Redesigning a Minibinder Against Molybdopterin-Guanine Dinucleotide Biosynthesis Protein B

Target, molybdopterin-guanine dinucleotide biosynthesis protein B from Bacillaceae: MNVWQVVGYKNSGKTTLMEKWVKIASSEGYRVGTIKHHGHGGEPERRYATTDSERHERAGAVCVSVEGGGLLQIHARQSSWSLAQILSFYQLLPLDFVLVEGYKSERYPKVVMVRNEED
Starting binder, a 73-residue minibinder and the first current lead: SIMHKLLMELFELLIEEAEKAGDKKYAESLKKVLEKMKKEGEDPVIILGDENAEEVIEEAKKNGIKVVNAKSQ

The predicted pose of the binder on its target:
């Protein structure tokens, strides 16, 4: 599995570069997965959670999912997730490569954004 | 490789955007990185920027990772 990282400080243009890279690859027919490290602590936002899967989770399920129309949504909880664990999950998918935003300490080939942009 | 091809295409886009923005110094640095990628054929750490990359370069060297820098010192 081909894995590349994009790393850099907040507001260094990482997400924009990721988007451009995904767009180029996708436009050429490649199947791209992405992983982002949530660097602000706590849980990331849940934008597409369903009511039923939330009820399963509140009842104690540590992994809940919903599938419809070829879209799979998974929320999986454990004490921590390593990049290696997430990549192992991605190997079940027919991906050509994976782009990773963050995980600075990992040693995959990477693009490092050093541009300092003020807000 | 597929990734090498896509990375070159990404850099071509970045060069075009830098030129449109009038950032000729950055565009020239990106062109040098693109040329090095064509010659070496390895998957190095690539640094994009015009500021303070030296700490990143030293950390990469400590870890045995090859660095290609879009900014000359």
């Amino acid at each position: 599995m081909n894995v590349w990282q994009v790393v850099g400080y907040k507001n260094s243009g990482k997400t924009t570069l990721m988007e451009k890279w995904v767009k180029i690859a996708s436009s050429e027919g490649y199947r791209v997965g992405t992983i982002k490290h949530h660097g602000h602590g706590g849980e990331p936002e849940r934008r597409y959670a369903t009511t039923d899967s939330e009820r399963h989770e509140r009842a104690g399920a540590v992994c809940v999912s919903v599938e419809g129309g070829g879209l799979l949504q998974i929320h999986a909880r454990q004490s921590s997730w390593s990049l290696a664990q997430i990549l192992s999950f991605y190997q079940l998918l027919p991906l050509d490569f994976v782009l990773v935003e963050g995980y600075k300490s990992e040693r995959y080939p990477k693009v490092v954004m050093v541009r300092n942009e003020e807000d | 490789s597929i990734m090498h091809k896509l990375l070159m295409e990404l850099f071509e886009l970045l060069i075009e955007e830098a030129e449109k923005a009038g950032d000729k110094k950055y565009a020239e640095s990106l062109k040098k990185v693109l040329e090095k990628m064509k010659k070496e054929g390895e998957d190095p750490v690539i640094i994009l920027g015009d500021e303070n990359a030296e700490e990143v370069i030293e950390e990469a060297k400590k870890n045995g990772i090859k660095v290609v820098n879009a900014k000359s010192q």

Every structure here is modelled and every verdict on binding is a prediction drawn from that modelled interface; nothing has been measured.

Variant 1. The G49K variant shows poorer predicted binding than the starting binder, which stays the current lead. Position 49 lies in the loop just after the binder's first strand. The glycine there only grazes the target's V114 and R115, and the lysine does little more, brushing V114 and N116. Meanwhile the neighboring strand residue I46 loses one of its two backbone hydrogen bonds, the one to the target's K110. One possible reason is charge: the new lysine arrives close to the target's own positive R115.

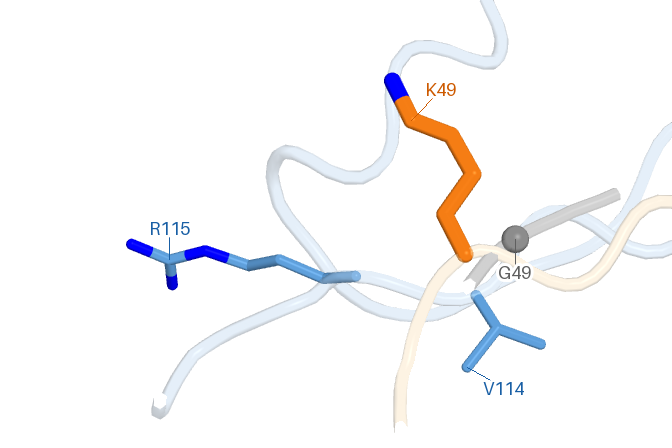
Close-up of G49K, with the old side chain in gray, the new one in orange and the target's V114 and R115 in blue. The close-ups each come from a single predicted structure, whose polar contacts are dashed; a bond that most other predictions lack is treated as absent in the text.

Variant 2. If I46V and N63E go ahead together, the current lead is expected to be roughly matched as a binder of the target. It therefore stays in place. I46, in the binder's first strand, rests on the target's W4 and V111 and pairs backbone to backbone with K110 and V112. The shorter valine keeps only light contact with K110 and V112. N63, in the binder's third helix, trades a hydrogen bond to the target's R107 for a salt bridge, as expected when a negative side chain meets a positive one. The gain at 63 may offset the loss at 46, but the pair is not tested separately.

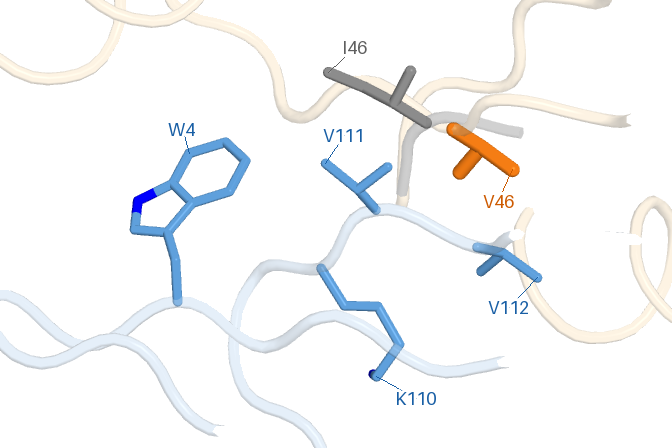
Close-up of I46V, with the target's W4, K110, V111 and V112.

Variant 3. Introducing L10D, L14Q and I46F together will, by prediction, lower binding to the target by a large margin, so the current lead is unchanged. In the lead, L10 sits on the first helix against the target's L17, K20, W21 and I24, L14 touches L17 farther along, and I46 holds its place in the strand. With all three replaced, the model no longer places these residues with confidence. A likely factor is that polar groups, one of them charged, replace two greasy side chains on a largely nonpolar surface. The three arrive together, so the blame cannot be divided.

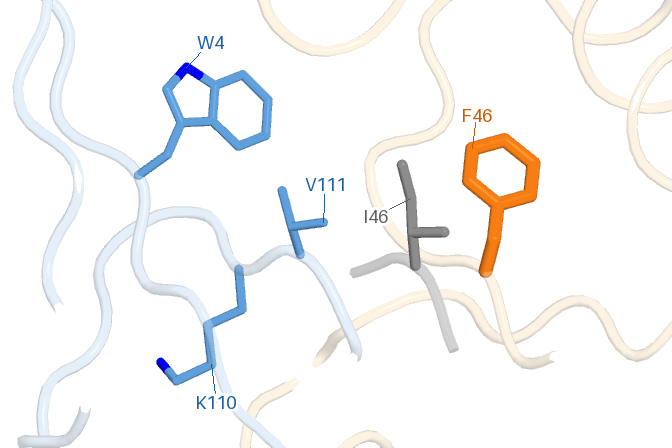
Close-up of I46F, with the target's W4, K110 and V111.

Variant 4. The E51Q variant shows essentially unchanged predicted binding, and the current lead is kept. E51 is in the loop after the first strand, where it lightly touches the target's V114 and N116. Glutamine is about the same size but uncharged, and it forms a hydrogen bond to N116. Over on the first helix, L14 lets go of the target's L17. The gain and the loss are both small, which is at least consistent with a level result.

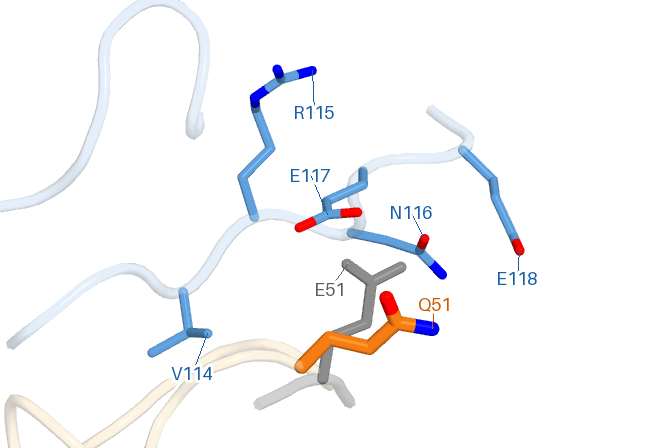
Close-up of E51Q, with the target's V114, R115, N116, E117 and E118.

Variant 5. If M3H and L6F go ahead, the current lead will be, by prediction, much the better binder of the target, so it is retained. Both positions are near the start of the first helix. M3 lies against the target's W4, W21 and F97, while L6 fills a space beside A25, Y30 and F97. After the double change, neither new side chain has a trustworthy position in the model. Histidine is more polar than methionine and phenylalanine is bulkier than leucine, so either could disturb a close nonpolar fit. The variant cannot say which matters more.

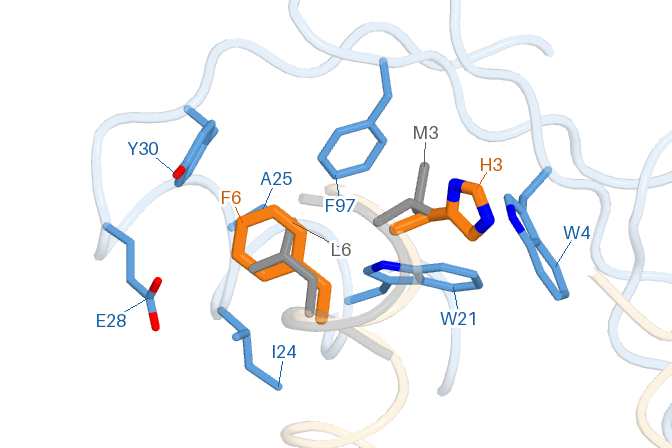
Close-up of M3H and L6F, with the target's W4, W21, I24, A25, E28, Y30 and F97.

Variant 6. Introducing L6D, L14A and E51M will, by prediction, lower binding to the target sharply, and the current lead stands. This variant returns to L6, the leucine beside the target's A25, Y30 and F97, and puts a negative charge there. It also trims L14, which touches L17, down to alanine, and gives the loop at 51 a longer, greasy side chain. None of the three is placed with confidence. Burying an aspartate among nonpolar groups is a costly exchange in general and may contribute here, though three simultaneous mutations leave the share of each unknown.

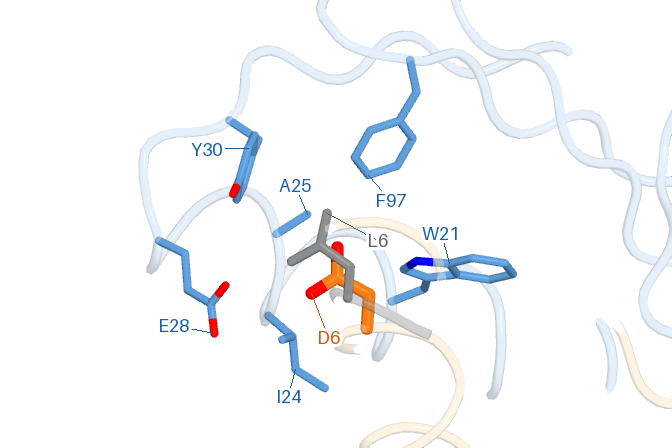
Close-up of L6D, with the target's W21, I24, A25, E28, Y30 and F97.

Variant 7. The L14Y, D23Y and E51N variant shows poorer predicted binding, so nothing is carried forward. L14 contributes a single contact, to the target's L17. D23, in the loop after the first helix, has no lasting contact with the target, and E51 has only a light one. The model gives no reliable placement for any of the three replacements, so the contacts do not explain the loss, and it cannot be assigned to one mutation.

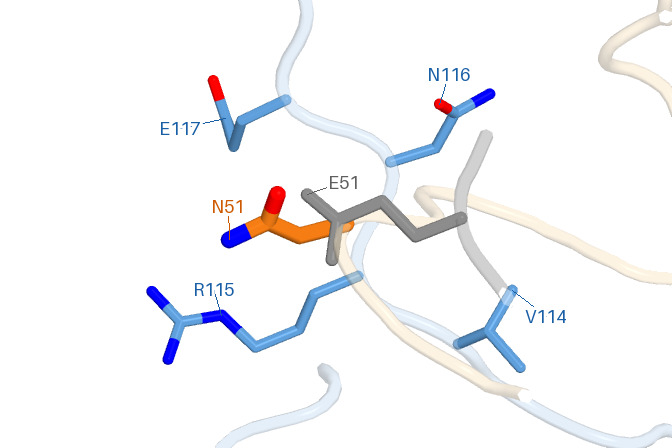
Close-up of E51N, with the target's V114, R115, N116 and E117.

Variant 8. If I65Y goes ahead, the current lead is predicted to be outperformed as a binder of the target. The mutation is accepted, and the new lead carries Y65. Position 65 is in the loop after the third helix, where isoleucine merely rests on the target's R107. Tyrosine covers both R107 and Y108, and its side chain hydrogen-bonds to the backbone of each. L14 loses its touch on L17 without cancelling the gain. Tyrosine probably suits this spot because it pairs a broad aromatic ring with a polar hydroxyl.

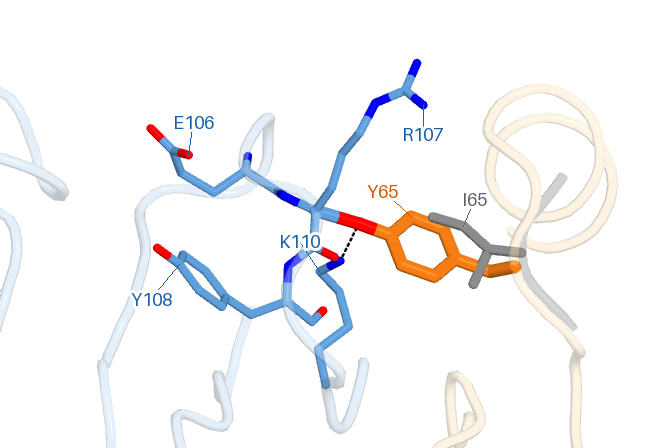
Close-up of I65Y, with the target's E106, R107, Y108 and K110.

Variant 9. Introducing E51G will, by prediction, raise binding to the target, and the mutation joins the current lead. In the Y65 background, E51 has no steady contact with the target. Glycine, with no side chain at all, lets the loop's backbone hydrogen-bond with the backbone of the target's V114. Nearby, I47 reaches V112, and L14 regains L17, while Y65 gives up its bond to the backbone of Y108. The likely advantage is size: without a side chain, the loop can come close to the target's strand.

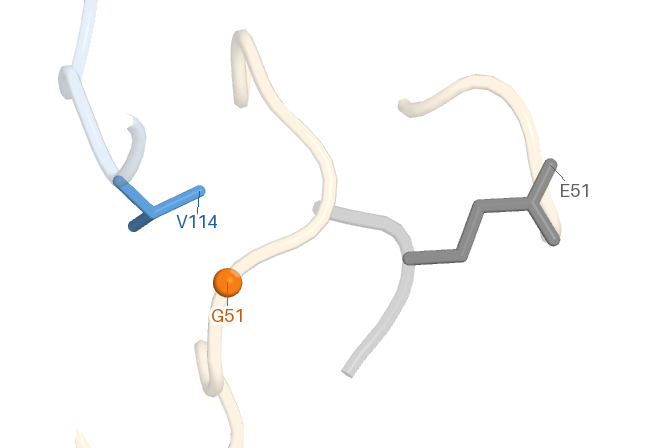
Close-up of E51G, with the old binder laid onto the new pose and the target's V114 shown.

Variant 10. The L48I and G51D variant shows poorer predicted binding, and the current lead is kept. L48, in the first strand, lies on the target's V111 and M113 and pairs through its backbone with V112 and V114. Isoleucine keeps all of that and adds L17. At 51, however, aspartate loses the backbone bond that glycine makes to V114, and I47 drops its contact with V112. The lost bond is a reasonable suspect, but with two mutations present it remains only a suspect.

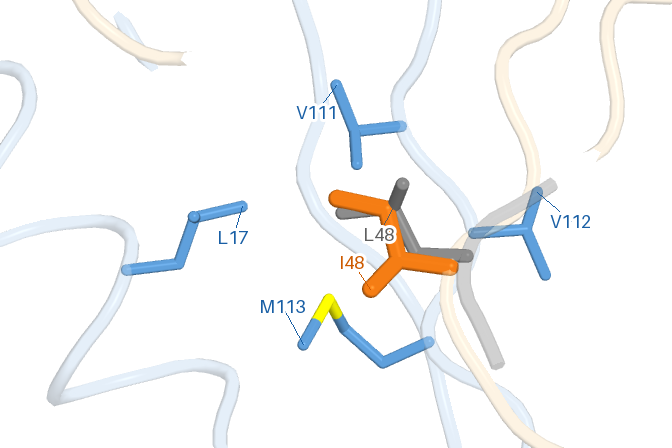
Close-up of L48I, with the target's L17, V111, V112 and M113.

Variant 11. If L48Y goes ahead, the current lead will be, by prediction, much the better binder of the target, so it stays. This time position 48 changes alone. Tyrosine keeps the backbone bonds to the target's V112 and V114 and still meets M113, but it exchanges V111 for L17. So the strand pairing survives and binding is still expected to fall badly. The probable problem is bulk, since a large ring replaces a compact leucine in a tight strand-to-strand contact.

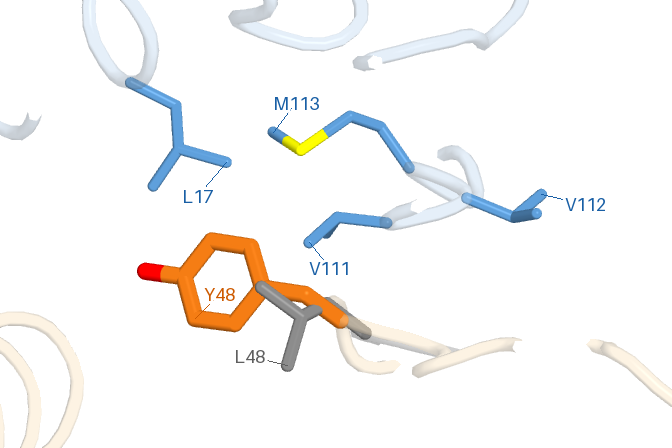
Close-up of L48Y, with the target's L17, V111, V112 and M113.

Variant 12. Introducing I2V and G49K will, by prediction, lower binding to the target by a wide margin, leaving the current lead as it is. At the start of the first helix, I2 covers the target's Y30 and F97; the shorter valine reaches only Y30. At 49, lysine now looks busy, with backbone bonds to V114, R115 and N116. Elsewhere, M3 loses N2, L14 loses L17 and D43 loses P109. Local gains in the loop evidently do not guarantee a better interface. G49K is also predicted to be harmful by itself in the starting binder, but the share due to I2V is unresolved.

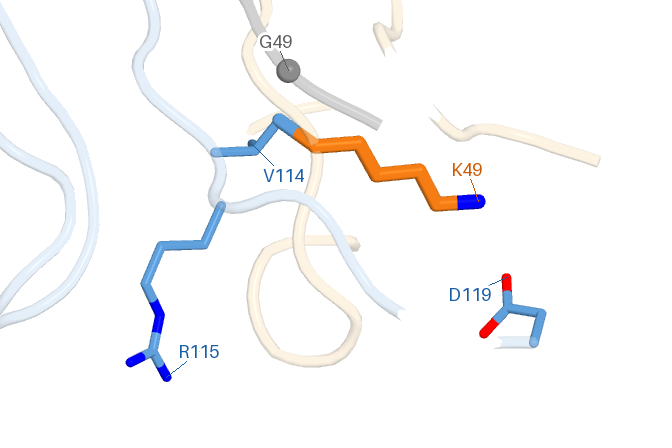
Close-up of G49K, with the target's V114, R115 and D119.

Variant 13. The M3P and P44M variant shows better predicted binding, and both mutations enter the current lead. P3, near the start of the first helix, keeps the target's N2, W4 and F97, and its backbone hydrogen-bonds to W21. At the head of the first strand, M44 still covers W4 and now pairs backbone to backbone with K110, a bond that P44 does not make. Proline lacks a backbone N–H, so removing it from a strand edge may help pairing. Several small contacts elsewhere come and go, and the two mutations are never separated.

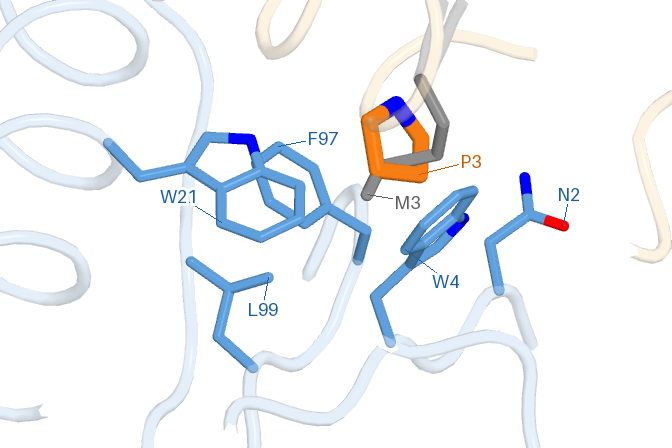
Close-up of M3P, with the target's N2, W4, W21, F97 and L99.

Variant 14. If M44F goes ahead, the current lead will be, by prediction, far the better binder of the target, so M44 stays. Phenylalanine only skims the target's W4, P109 and K110, and the backbone bond to K110 disappears. The binder's H4 also leaves W4, and I46 leaves V111. The rigid ring seems to fit less well here than the flexible methionine, even though the neighbor, W4, is itself aromatic.

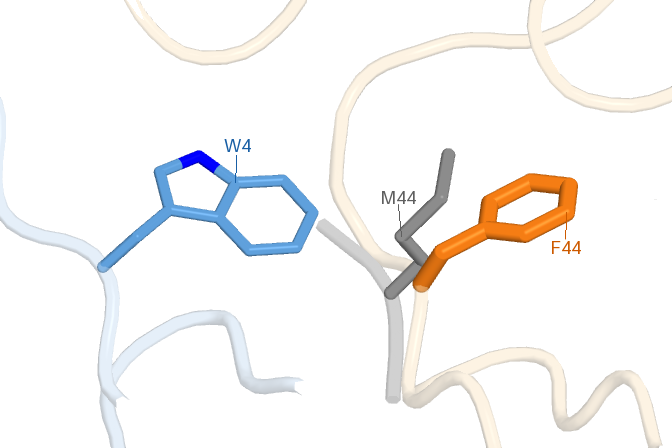
Close-up of M44F, with the target's W4.

Variant 15. Introducing K20A and I46V will, by prediction, leave binding to the target about as it was, and the current lead is not replaced. K20, at the far end of the first helix, has no steady contact with the target, and neither does the alanine. At 46, valine keeps every contact of isoleucine: W4 and V111 through the side chain, K110 and V112 through the backbone. Both are branched, nonpolar side chains, which probably explains why the exchange is so mild.

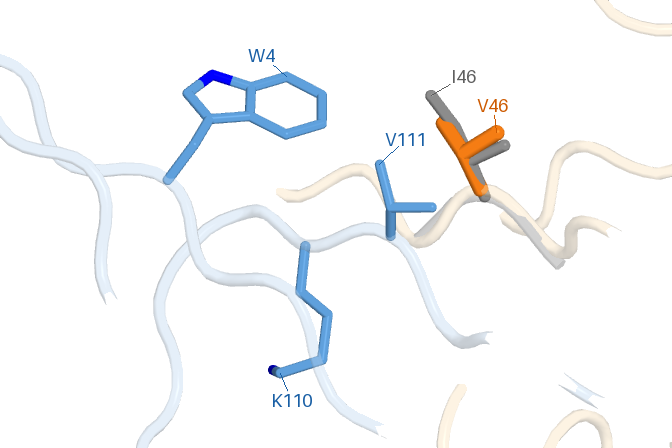
Close-up of I46V, with the target's W4, K110 and V111.

Variant 16. The E9K and D50S variant shows poorer predicted binding, so the current lead holds. E9, on the first helix, faces the target's E28, negative against negative. Lysine turns that repulsion into a salt bridge. D50, in the loop after the first strand, hydrogen-bonds to N116 through its backbone, and serine does the same. Y65 loses its contact with P109. The improved charge match at 9 makes the result surprising, and the listed contacts do not fully account for it.

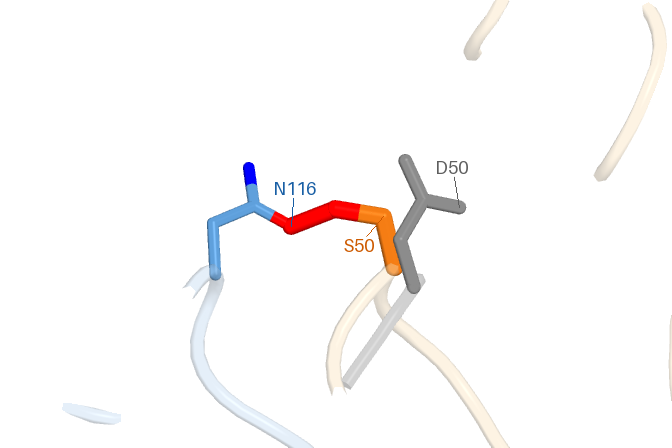
Close-up of D50S, with the target's N116.

Variant 17. If I2M goes ahead, the current lead will be, by prediction, the better binder of the target, and it remains. Methionine keeps the target's Y30 and F97 and adds D96. Y65 gains a hydrogen bond to K110 but loses P109, K5 loses its bond to Y30, and N63 bonds to R107 through its backbone instead of its side chain. With gains and losses so mixed, the contacts offer no clear explanation.

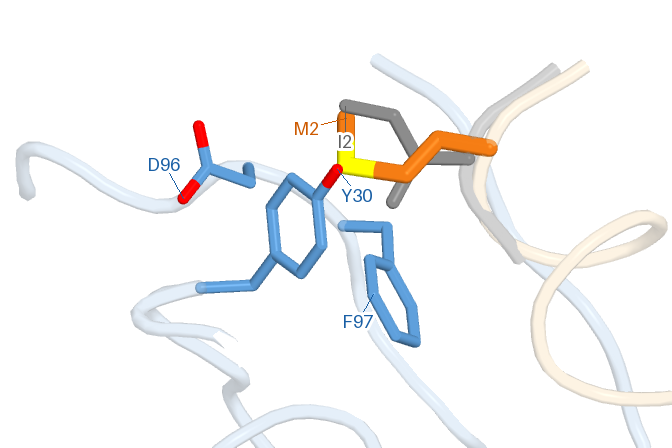
Close-up of I2M, with the target's Y30, D96 and F97.

Variant 18. Introducing H4A, E9K and I46V will, by prediction, raise binding to the target, and all three mutations are carried forward. On the first helix, A4 gives up most of H4's contact with the target's W4, while K9 again forms a salt bridge with E28. V46 keeps the contacts of I46. K5 loses its bond to Y30, and N63 loses its bond to R107. The opposite charges at 9 are the clearest visible gain, but the three mutations come as a set, so the credit stays shared.

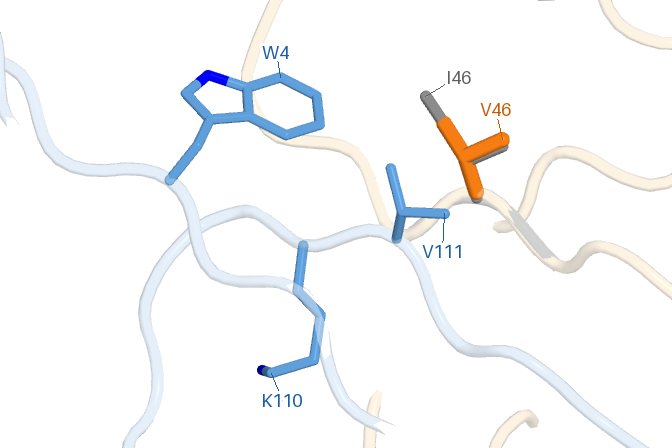
Close-up of I46V, with the target's W4, K110 and V111.

Variant 19. The G51W variant shows much poorer predicted binding, and the current lead keeps its glycine. In this lead, G51 pairs backbone to backbone with the target's R115. Tryptophan loses that bond but spreads over V114, R115, N116 and E117, and Y65 gains a bond to the backbone of Y108. I47 leaves V114. More surface is touched, yet the prediction falls, probably because so large a side chain forces the loop out of its close pairing.

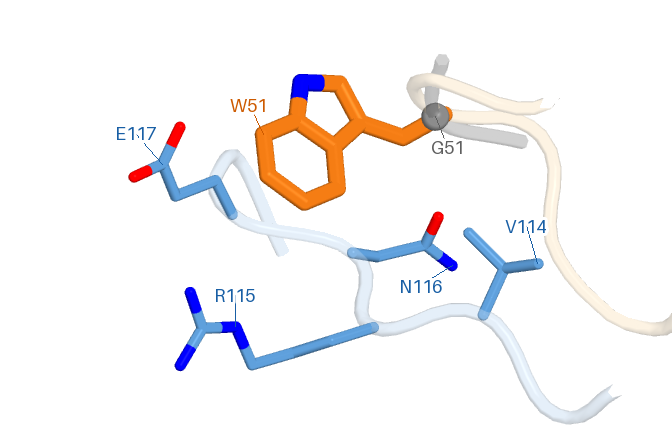
Close-up of G51W, with the target's V114, R115, N116 and E117.

The overall best is the lead from variant 18, predicted to bind far better than the starting binder. It carries M3P, H4A, E9K, P44M, I46V, E51G and I65Y: SIPAKLLMKLFELLIEEAEKAGDKKYAESLKKVLEKMKKEGEDMVVILGDGNAEEVIEEAKKNGYKVVNAKSQ

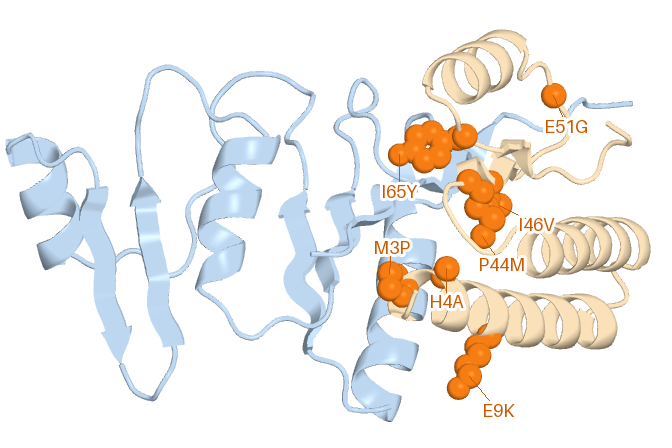
The whole final complex, with the target in pale blue, the binder in pale orange and the side chains that differ from the start as orange spheres.

What does this target want from a binder? The predictions favor a nonpolar face on the first helix. Positions 2, 6, 7, 10 and 13 lie against the target's L17, W21, I24, A25, Y30 and F97. Isoleucine is the safest choice at 2, and leucine at 6 and 10, where every replacement tried belongs to a losing variant, though only I2M is tested alone. Lysine at 9 matches the charge of the target's E28, but it appears in one losing and one winning combination, so its own value is unproven.

The first strand should pair closely with the target's K110 to V114. Here the predictions favor methionine over phenylalanine at 44, either valine or isoleucine at 46, and leucine over tyrosine at 48. Bulky aromatics are best avoided along this edge.

The loop that follows should stay slim. Glycine is favored at 49 and 51: lysine at 49 and tryptophan at 51 are each predicted to hurt when introduced alone. By contrast, an aromatic residue is welcome at 65, where tyrosine meets the target's R107 and Y108 with both its ring and its hydroxyl. The broader lesson is that new contacts are not enough. They need to come without disturbing the helix face or the strand pairing.